# Mutating a minibinder against a gammaproteobacterial 2-oxoglutarate dehydrogenase E1 protein

The target is the 2-oxoglutarate dehydrogenase E1 component/KDG C-terminal domain-containing protein from unclassified Gammaproteobacteria, possibly represented here by a single domain.

Target sequence: MTVIDEVDAIRKEAITRLLICSGKVYFDLLEARRLNKMTNVAIARLEQLFPFPVEDMKSVIDGYANLREVIWVQEEPKNQGSWYYMQSRGTMLGCLRDHHAFGYAGRFYSASPASGYIKLHLDQQKTLVTEALQMDRIEITRRPTAKKS

Starting minibinder sequence: MEEILKGMSPKEQLRYVLKLVFEILKKAEKIVKKLSPEKKKILREKLIEIMMILAQMYAEFEMAGYVDDELEDMYDDIVEFFNKLMQEL

The predicted pose of the binder on its target:
């Protein structure tokens, strides 16, 4: 499978946010959603980045009739993971409908010196899971389809 | 290469790199069916590395305000082409 859709029993019509992730952060997200008993968030796991599974991803996304927000979640800093690759119509943007917001949850880029990053990293890990599930400080980047004028 | 880029505006630099990457992908497409499985794996890994570098550069230029609609279209076309090529690798 290139995309693994939600594994828990959920009401698909209740889902307004879909988290897409790759790697170990998936288990952190799943655990936190279960502990908080959230009913509006689905979590899908991307198993294959290359080639990007556009049709399988569309099928997963289209299965959520009331979906408003798709969030890419990664453990890497914003500029070191796949986030920027996801921002193309050949990848994640090509899988979204016009009414979907597309956003990011993960470690944000820091211009600060490296000192103290260990403490910042631990805080960011806890923060990224909370933000991905609850949308408190999610960066939303929605690309208009009409920008090609 | 580096001297050429230093003489260009940011938009010219991005356009140059986009064209270069597209030519690399087109050359790869012409030979992919003739490659052994071992050589396909090597080519696959190198093209992924190139595309991740391009995605990083593109994002930095976009955040700095240097990406217009033409450059965005070029980048998206390259990513679509790359994705189709990866199906053969």

All structures and binding outcomes are computed predictions, not experimental measurements.

## Trial 1: D69L + Y75Q

In the model, D69L + Y75Q moves binding downward from the starting design. Both positions lie in the binder's helix 3, where D69 grazes target K147 and Y75 lightly contacts target Y84, Y85 and S88. The variant has no reliable pose, so its new contacts are unknown. Losing a charge near lysine or an aromatic ring near two tyrosines could each contribute, and the starting design is kept.

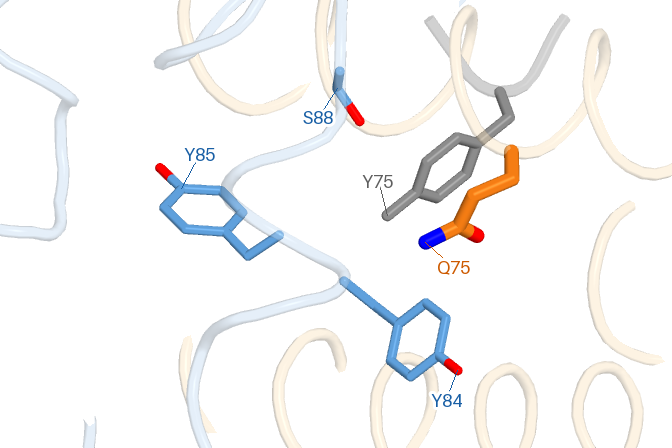
Binder mutation Y75Q near target Y84, Y85 and S88, with the old side chain in gray, the new one in orange and target residues in blue. Each close-up shows one of several predicted models, with close polar atoms joined by dashes; only those that persist from model to model count as bonds in the text.

## Trial 2: Y75V + F82L

As the predictions have it, Y75V + F82L is a large loss for binding. Binder F82, also in helix 3, rests against target F50 and Y85, while binder Y75 makes only light contact. Both substitutes remain hydrophobic but lack the broad face of a ring, which may matter on this aromatic surface. The model cannot place the variant with confidence, and neither mutation is retained.

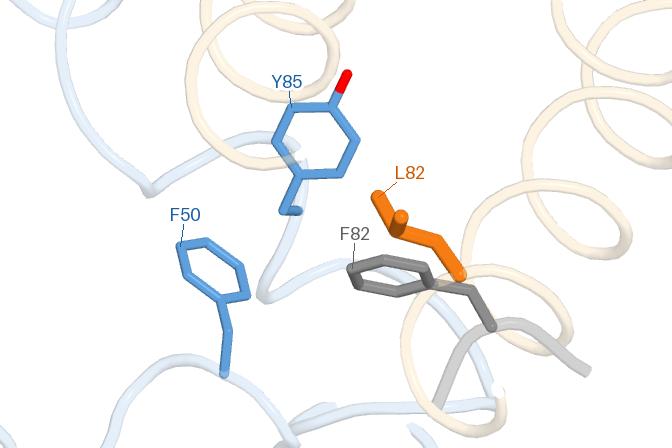
Binder mutation F82L beside target F50 and Y85.

## Trial 3: R44E

R44E, applied to the starting design, yields a much looser predicted binder. In the binder's helix 2, R44 lies against target F50 and hydrogen-bonds to its backbone. Glutamate is shorter, oppositely charged and unable to donate a hydrogen bond to a backbone carbonyl, which plausibly explains why no dependable pose emerges. Because the mutation stands alone, the loss belongs to this position, and arginine stays.

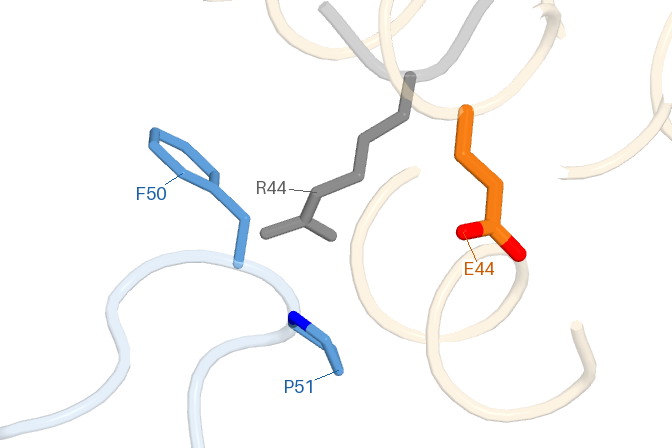
Binder mutation R44E beside target F50 and P51.

## Trial 4: Q56L + Q87A

With Q56L + Q87A, the binder is predicted to grip the target better. At binder position 56 in helix 2, leucine preserves glutamine's contact with target Y84. At binder position 87 in helix 3, alanine only brushes target P51, against which glutamine sat. A nonpolar side chain may suit the tyrosine ring, but no contact is added and the two effects cannot be separated. The variant becomes the best design so far.

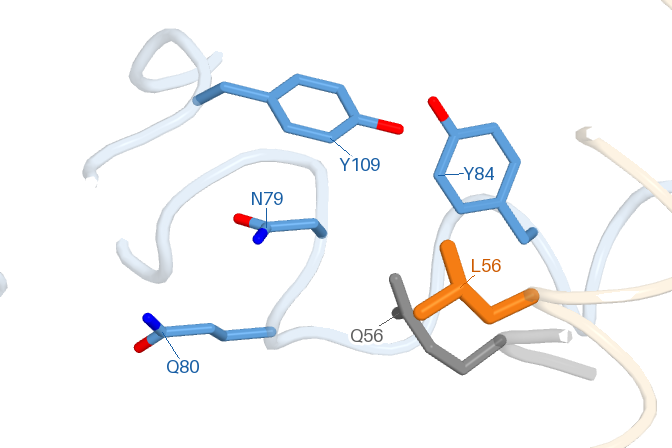
Binder mutation Q56L with target N79, Q80, Y84 and Y109.

## Trial 5: A59S

Modelled binding after A59S moves neither up nor down relative to the best design so far. Binder position 59, in helix 2, contacts target Y84 as either alanine or serine. The added hydroxyl is small enough to fit, it seems, but forms no hydrogen bond with the target. Alanine is kept.

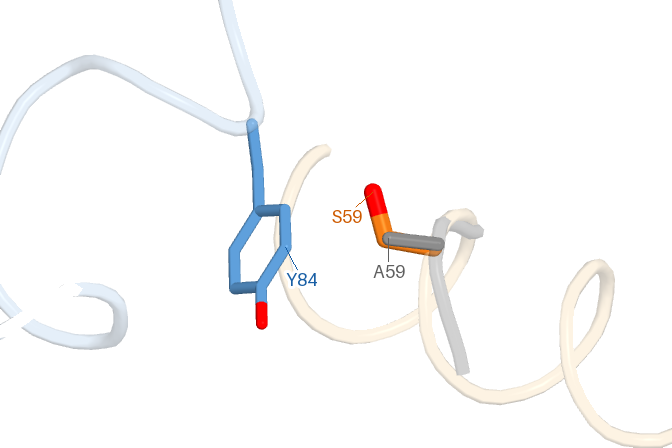
Binder mutation A59S beside target Y84.

## Trial 6: Y75N + N83I

On the computed evidence, Y75N + N83I is a severe loss for binding. Binder N83, in helix 3, sits against target P51 and F52 and hydrogen-bonds to the backbone of target F52 and G90. Isoleucine has no side-chain amide with which to satisfy those loop atoms. That is a likely cost, although the binder also loses the Y75 ring near target Y84, Q87 and S88. No trustworthy pose results, and the pair is dropped.

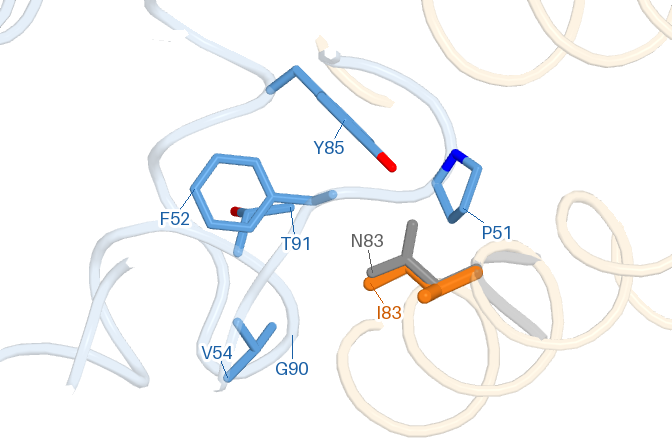
Binder mutation N83I, laid onto the earlier design's pose, with target P51, F52, V54, Y85, G90 and T91.

## Trial 7: M52Y + L56R + N83F + M86F

M52Y + L56R + N83F + M86F gives a binder expected to be far looser than the best design so far. Beforehand, binder M52 in helix 2 contacts target F50 and Y85, and binder M86 in helix 3 contacts target F50 and P51. The variant replaces these flexible methionines with rigid rings, removes the binder's N83 amide and puts a charge where leucine met target Y84. Crowding and lost hydrogen bonds are both possible, but the pose is too uncertain to tell. All four mutations are discarded.

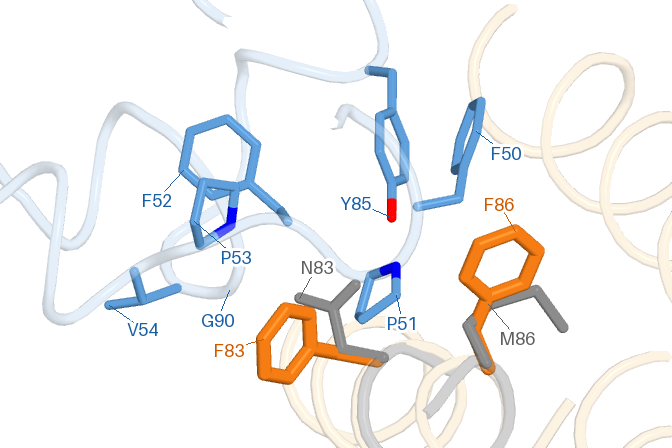
Binder mutations N83F and M86F, laid onto the earlier design's pose, with target F50, P51, F52, P53, V54, Y85 and G90.

## Trial 8: F82Y + M86F

Carrying F82Y + M86F, the binder has a much worse predicted grip on the target. The original residues lie one helical turn apart and share target F50, with binder F82 also reaching target Y85 and binder M86 reaching target P51. Adding a hydroxyl to one and a ring to the other may overfill this largely nonpolar patch. The model finds no convincing placement, and the pair is not adopted.

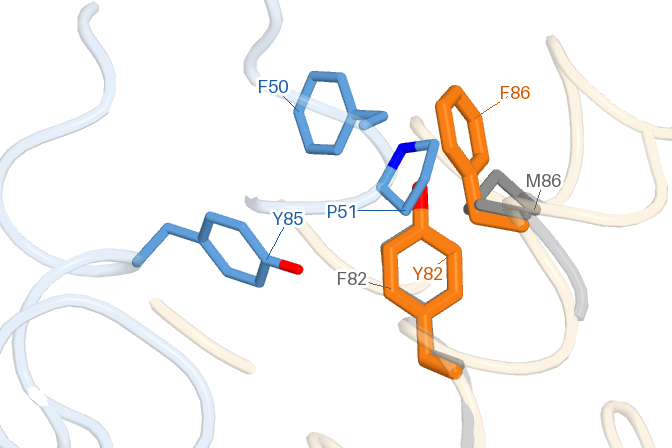
Binder mutations M86F and F82Y, laid onto the earlier design's pose, with target F50, P51 and Y85.

## Trial 9: A55V + F82A

Predicted binding falls after A55V + F82A. In the binder's helix 2, A55 touches target Y84 and Y85, whereas valine reaches only Y85. At binder position 82, alanine retains neither of phenylalanine's target contacts.

The pose shifts, separating binder R44, M52 and L56 from the side chains of target F50, Y85 and Y84, respectively. Binder L56 now meets target Q80, and binder A59 and E60 engage target N79. These contacts apparently fail to compensate, so the variant is set aside. Its loss is nevertheless milder than those involving F82L or F82Y, so side-chain size at position 82 cannot explain everything.

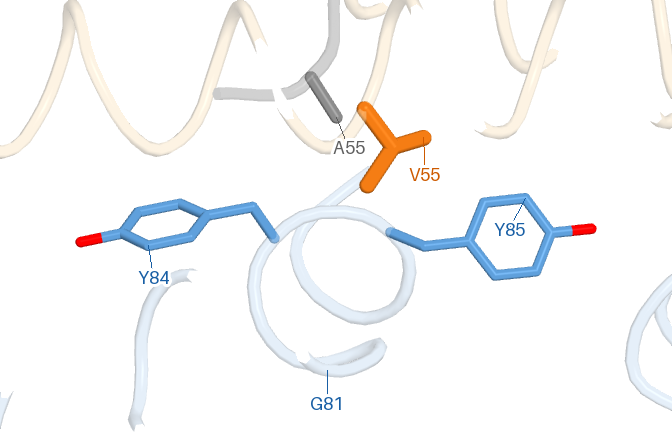
Binder mutation A55V with target G81, Y84 and Y85.

## Trial 10: D76Q + N83L

By the model's account, D76Q + N83L is a major loss for binding. Binder D76, in helix 3, forms a salt bridge with target R89 and hydrogen-bonds to target S88 and the R89 backbone. Glutamine removes the charge, while leucine at binder position 83 removes the amide that meets the target's backbone. Two polar attachments are thus probably disrupted together. The variant cannot be positioned reliably and is rejected.

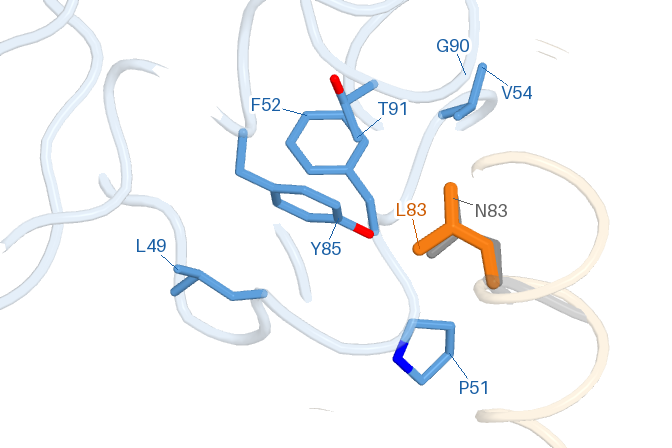
Binder mutation N83L, laid onto the earlier design's pose, with target L49, P51, F52, V54, Y85, G90 and T91.

## Trial 11: L56F + A59K + Y75E + F82M

Applied to the best design so far, L56F + A59K + Y75E + F82M yields a far weaker binder in the predictions. Binder positions 56, 59 and 75 all border target Y84, so the variant surrounds that ring with added bulk and charge. It also takes away the binder's F82 ring from target F50 and Y85. Without a credible pose no single cause can be identified, and none of the mutations is kept.

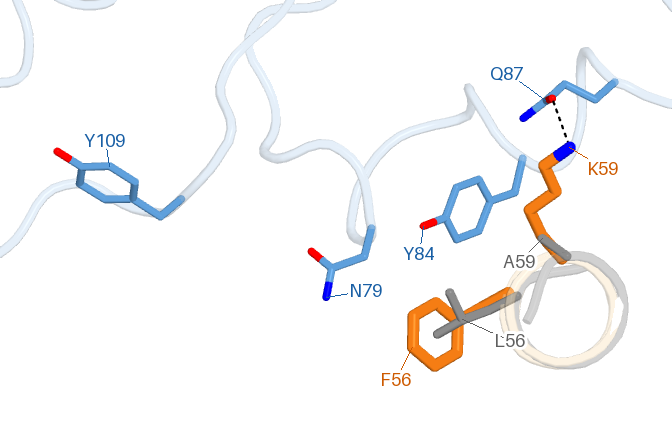
Binder mutations L56F and A59K with target N79, Y84, Q87 and Y109.

## Trial 12: A59G + E62D

With A59G + E62D, the modelled grip on the target improves. Both mutations shorten residues in the binder's helix 2. Glycine only skims target Y84, where alanine made fuller contact, and neither acidic residue at binder position 62 has a persistent target partner at this stage. However, binder L56 gains contact with target N79, and binder M63 with target Y84. The smaller residues may let the helix settle closer, offsetting glycine's usual cost to helix stability. Both are carried forward in the best design so far.

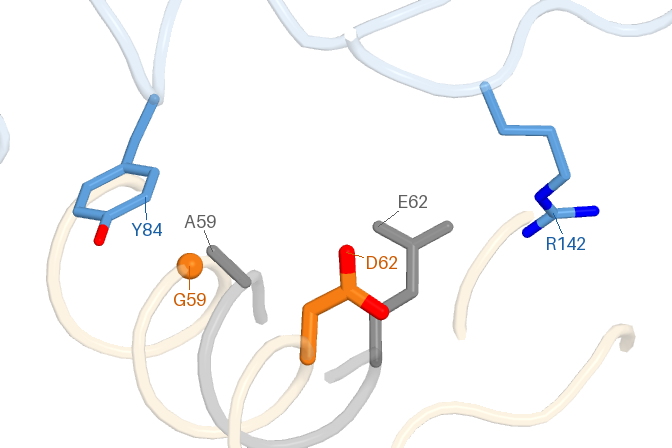
Binder mutations A59G and E62D with target Y84 and R142.

## Trial 13: L56A + V79A + M86F + A87E

According to the model, L56A + V79A + M86F + A87E shifts binding downward. The alanines loosen the contacts of binder position 56 with target N79 and Y84, and of binder position 79, in helix 3, with target S88 and G90. Binder F86 still meets target F50 and P51, so a ring can fit there, and binder E87 also rests on P51.

Elsewhere, binder D77 and E80 lose their salt bridges to target R89, and binder D76 loses its hydrogen bond to target S88. These losses seem to outweigh a new contact from binder M51 to target Y85 and a salt bridge from binder E72 to target R143. The variant is not retained.

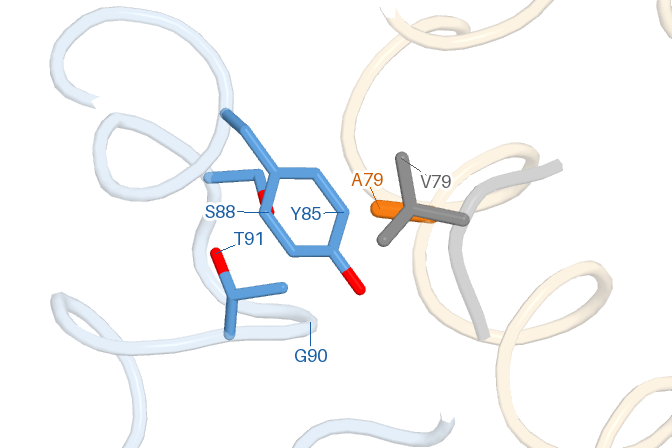
Binder mutation V79A with target Y85, S88, G90 and T91.

## Trial 14: M51L + L56Q + F61Y + E72M

In the predictions, M51L + L56Q + F61Y + E72M is a gain for binding. Two binder positions acquire steady partners: L51 in helix 2 meets target Y85, and M72 in helix 3 meets target R142. Binder position 61 stays out of the interface. Binder position 56 reverts to glutamine, leaving target Y84 and only grazing target N79, so leucine is not required there.

Binder Y58 now lies against target Y84, and binder E60 hydrogen-bonds to target N79. In exchange, binder A55 leaves both target tyrosines, and binder D76 loses its bond to the target's R89 backbone. Larger side chains taking over the tyrosine contacts may explain the gain, though no mutation is isolated. All four enter the best design so far.

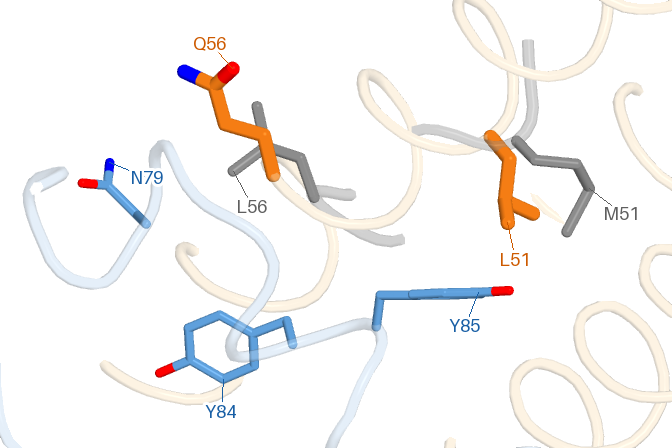
Binder mutations L56Q and M51L with target N79, Y84 and Y85.

## Trial 15: V21A

V21A yields a tighter predicted binder than the best design so far. Binder position 21 lies in helix 1 and has no lasting target contact as either residue, yet the pose shifts. Binder M63 reaches target K78, binder Y75 settles against target Y84, and the backbone of binder D76 hydrogen-bonds to target S88. Binder D73 loses its salt bridge to target R89, while binder V79 and N83 move off target G90 and P51, respectively. The effect is presumably indirect, perhaps through the way the binder's helices fit together. The mutation is carried forward.

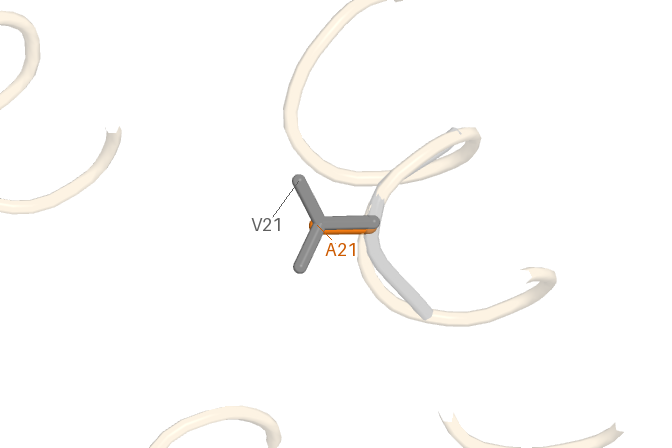
Binder mutation V21A, with the old binder laid onto the new pose and no target residue close enough to be drawn.

## Trial 16: I48S + G59D

With I48S + G59D, the binder is expected to hold the target far less well. Binder I48, in helix 2, lies against target F50, and serine offers that ring much less nonpolar surface. Aspartate adds bulk and charge where binder G59 just brushes target Y84. Either could account for the absence of a well-defined pose, and both are discarded.

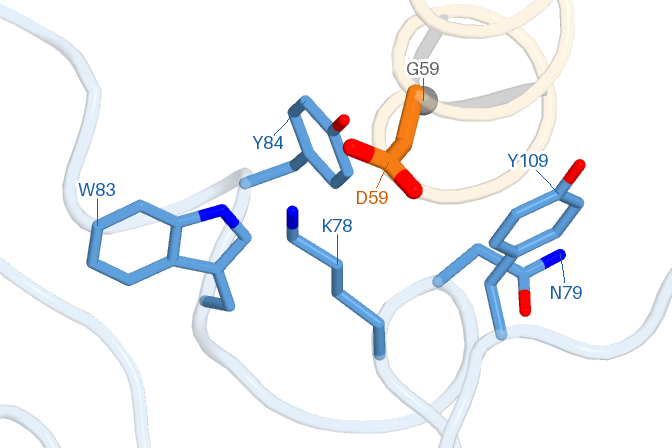
Binder mutation G59D, laid onto the earlier design's pose, with target K78, N79, W83, Y84 and Y109.

## Trial 17: I31Y + M57N

Computed binding after I31Y + M57N moves downward relative to the best design so far. Neither binder position, 31 in helix 1 or 57 in helix 2, contacts the target consistently before or after. Even so, the pose shifts, and binder D76 loses two hydrogen bonds, one from its own backbone to target S88 and one to the target's R89 backbone. Disturbed packing within the binder is a possible cause. The pair is not adopted.

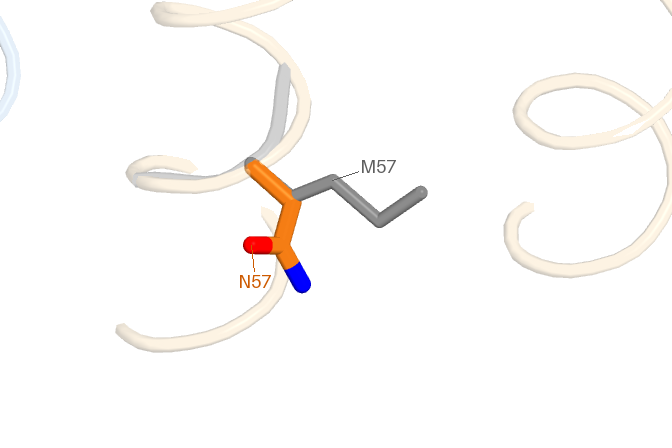
Binder mutation M57N, with the old binder laid onto the new pose and no target residue close enough to be drawn.

## The final design and what the target favors

The best design overall comes from trial 15 and differs from the start by V21A + M51L + A59G + F61Y + E62D + E72M + Q87A. It is predicted to bind far better than the starting design, with a confidently modelled interface.

Final sequence: MEEILKGMSPKEQLRYVLKLAFEILKKAEKIVKKLSPEKKKILREKLIEILMILAQMYGEYDMAGYVDDELMDMYDDIVEFFNKLMAEL

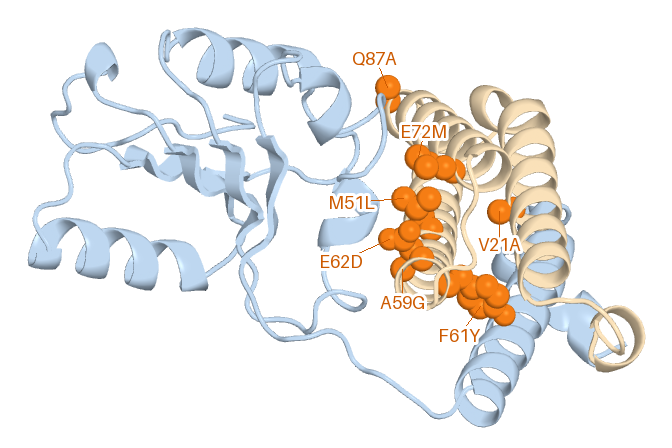
The whole final complex, with the target in pale blue, the binder in pale orange and side chains that differ from the start as orange spheres.

The predictions favor nonpolar side chains over the target's exposed rings. Binder I48, M52, F82 and M86 surround target F50, and binder L51, V79 and F82 cover target Y85. Target Y84 is met by binder Y58, D62 and Y75, the last two also forming hydrogen bonds with it. Beside them, binder position 59 appears to want a small residue: serine matches alanine, glycine accompanies a gain, and lysine and aspartate occur only in large losses.

The favored polar contacts are equally specific. Binder R44 bonds to the backbone of target F50, and binder N83 to target Y85 and the F52 backbone. Binder D76, D77 and E80 supply negative charge around target R89, with D76 also bonding to target S88, while binder E60 bonds to target N79.

The clearest change to avoid is R44E, the only loss traced to a single mutation. Replacing binder Y75 or F82, making position 83 hydrophobic, neutralizing D76 or shrinking I48 also accompanies weaker predicted binding, though always alongside other mutations. Beyond the interface, the predictions favor alanine over valine at binder position 21, which suggests that the helices supporting these contacts also need attention.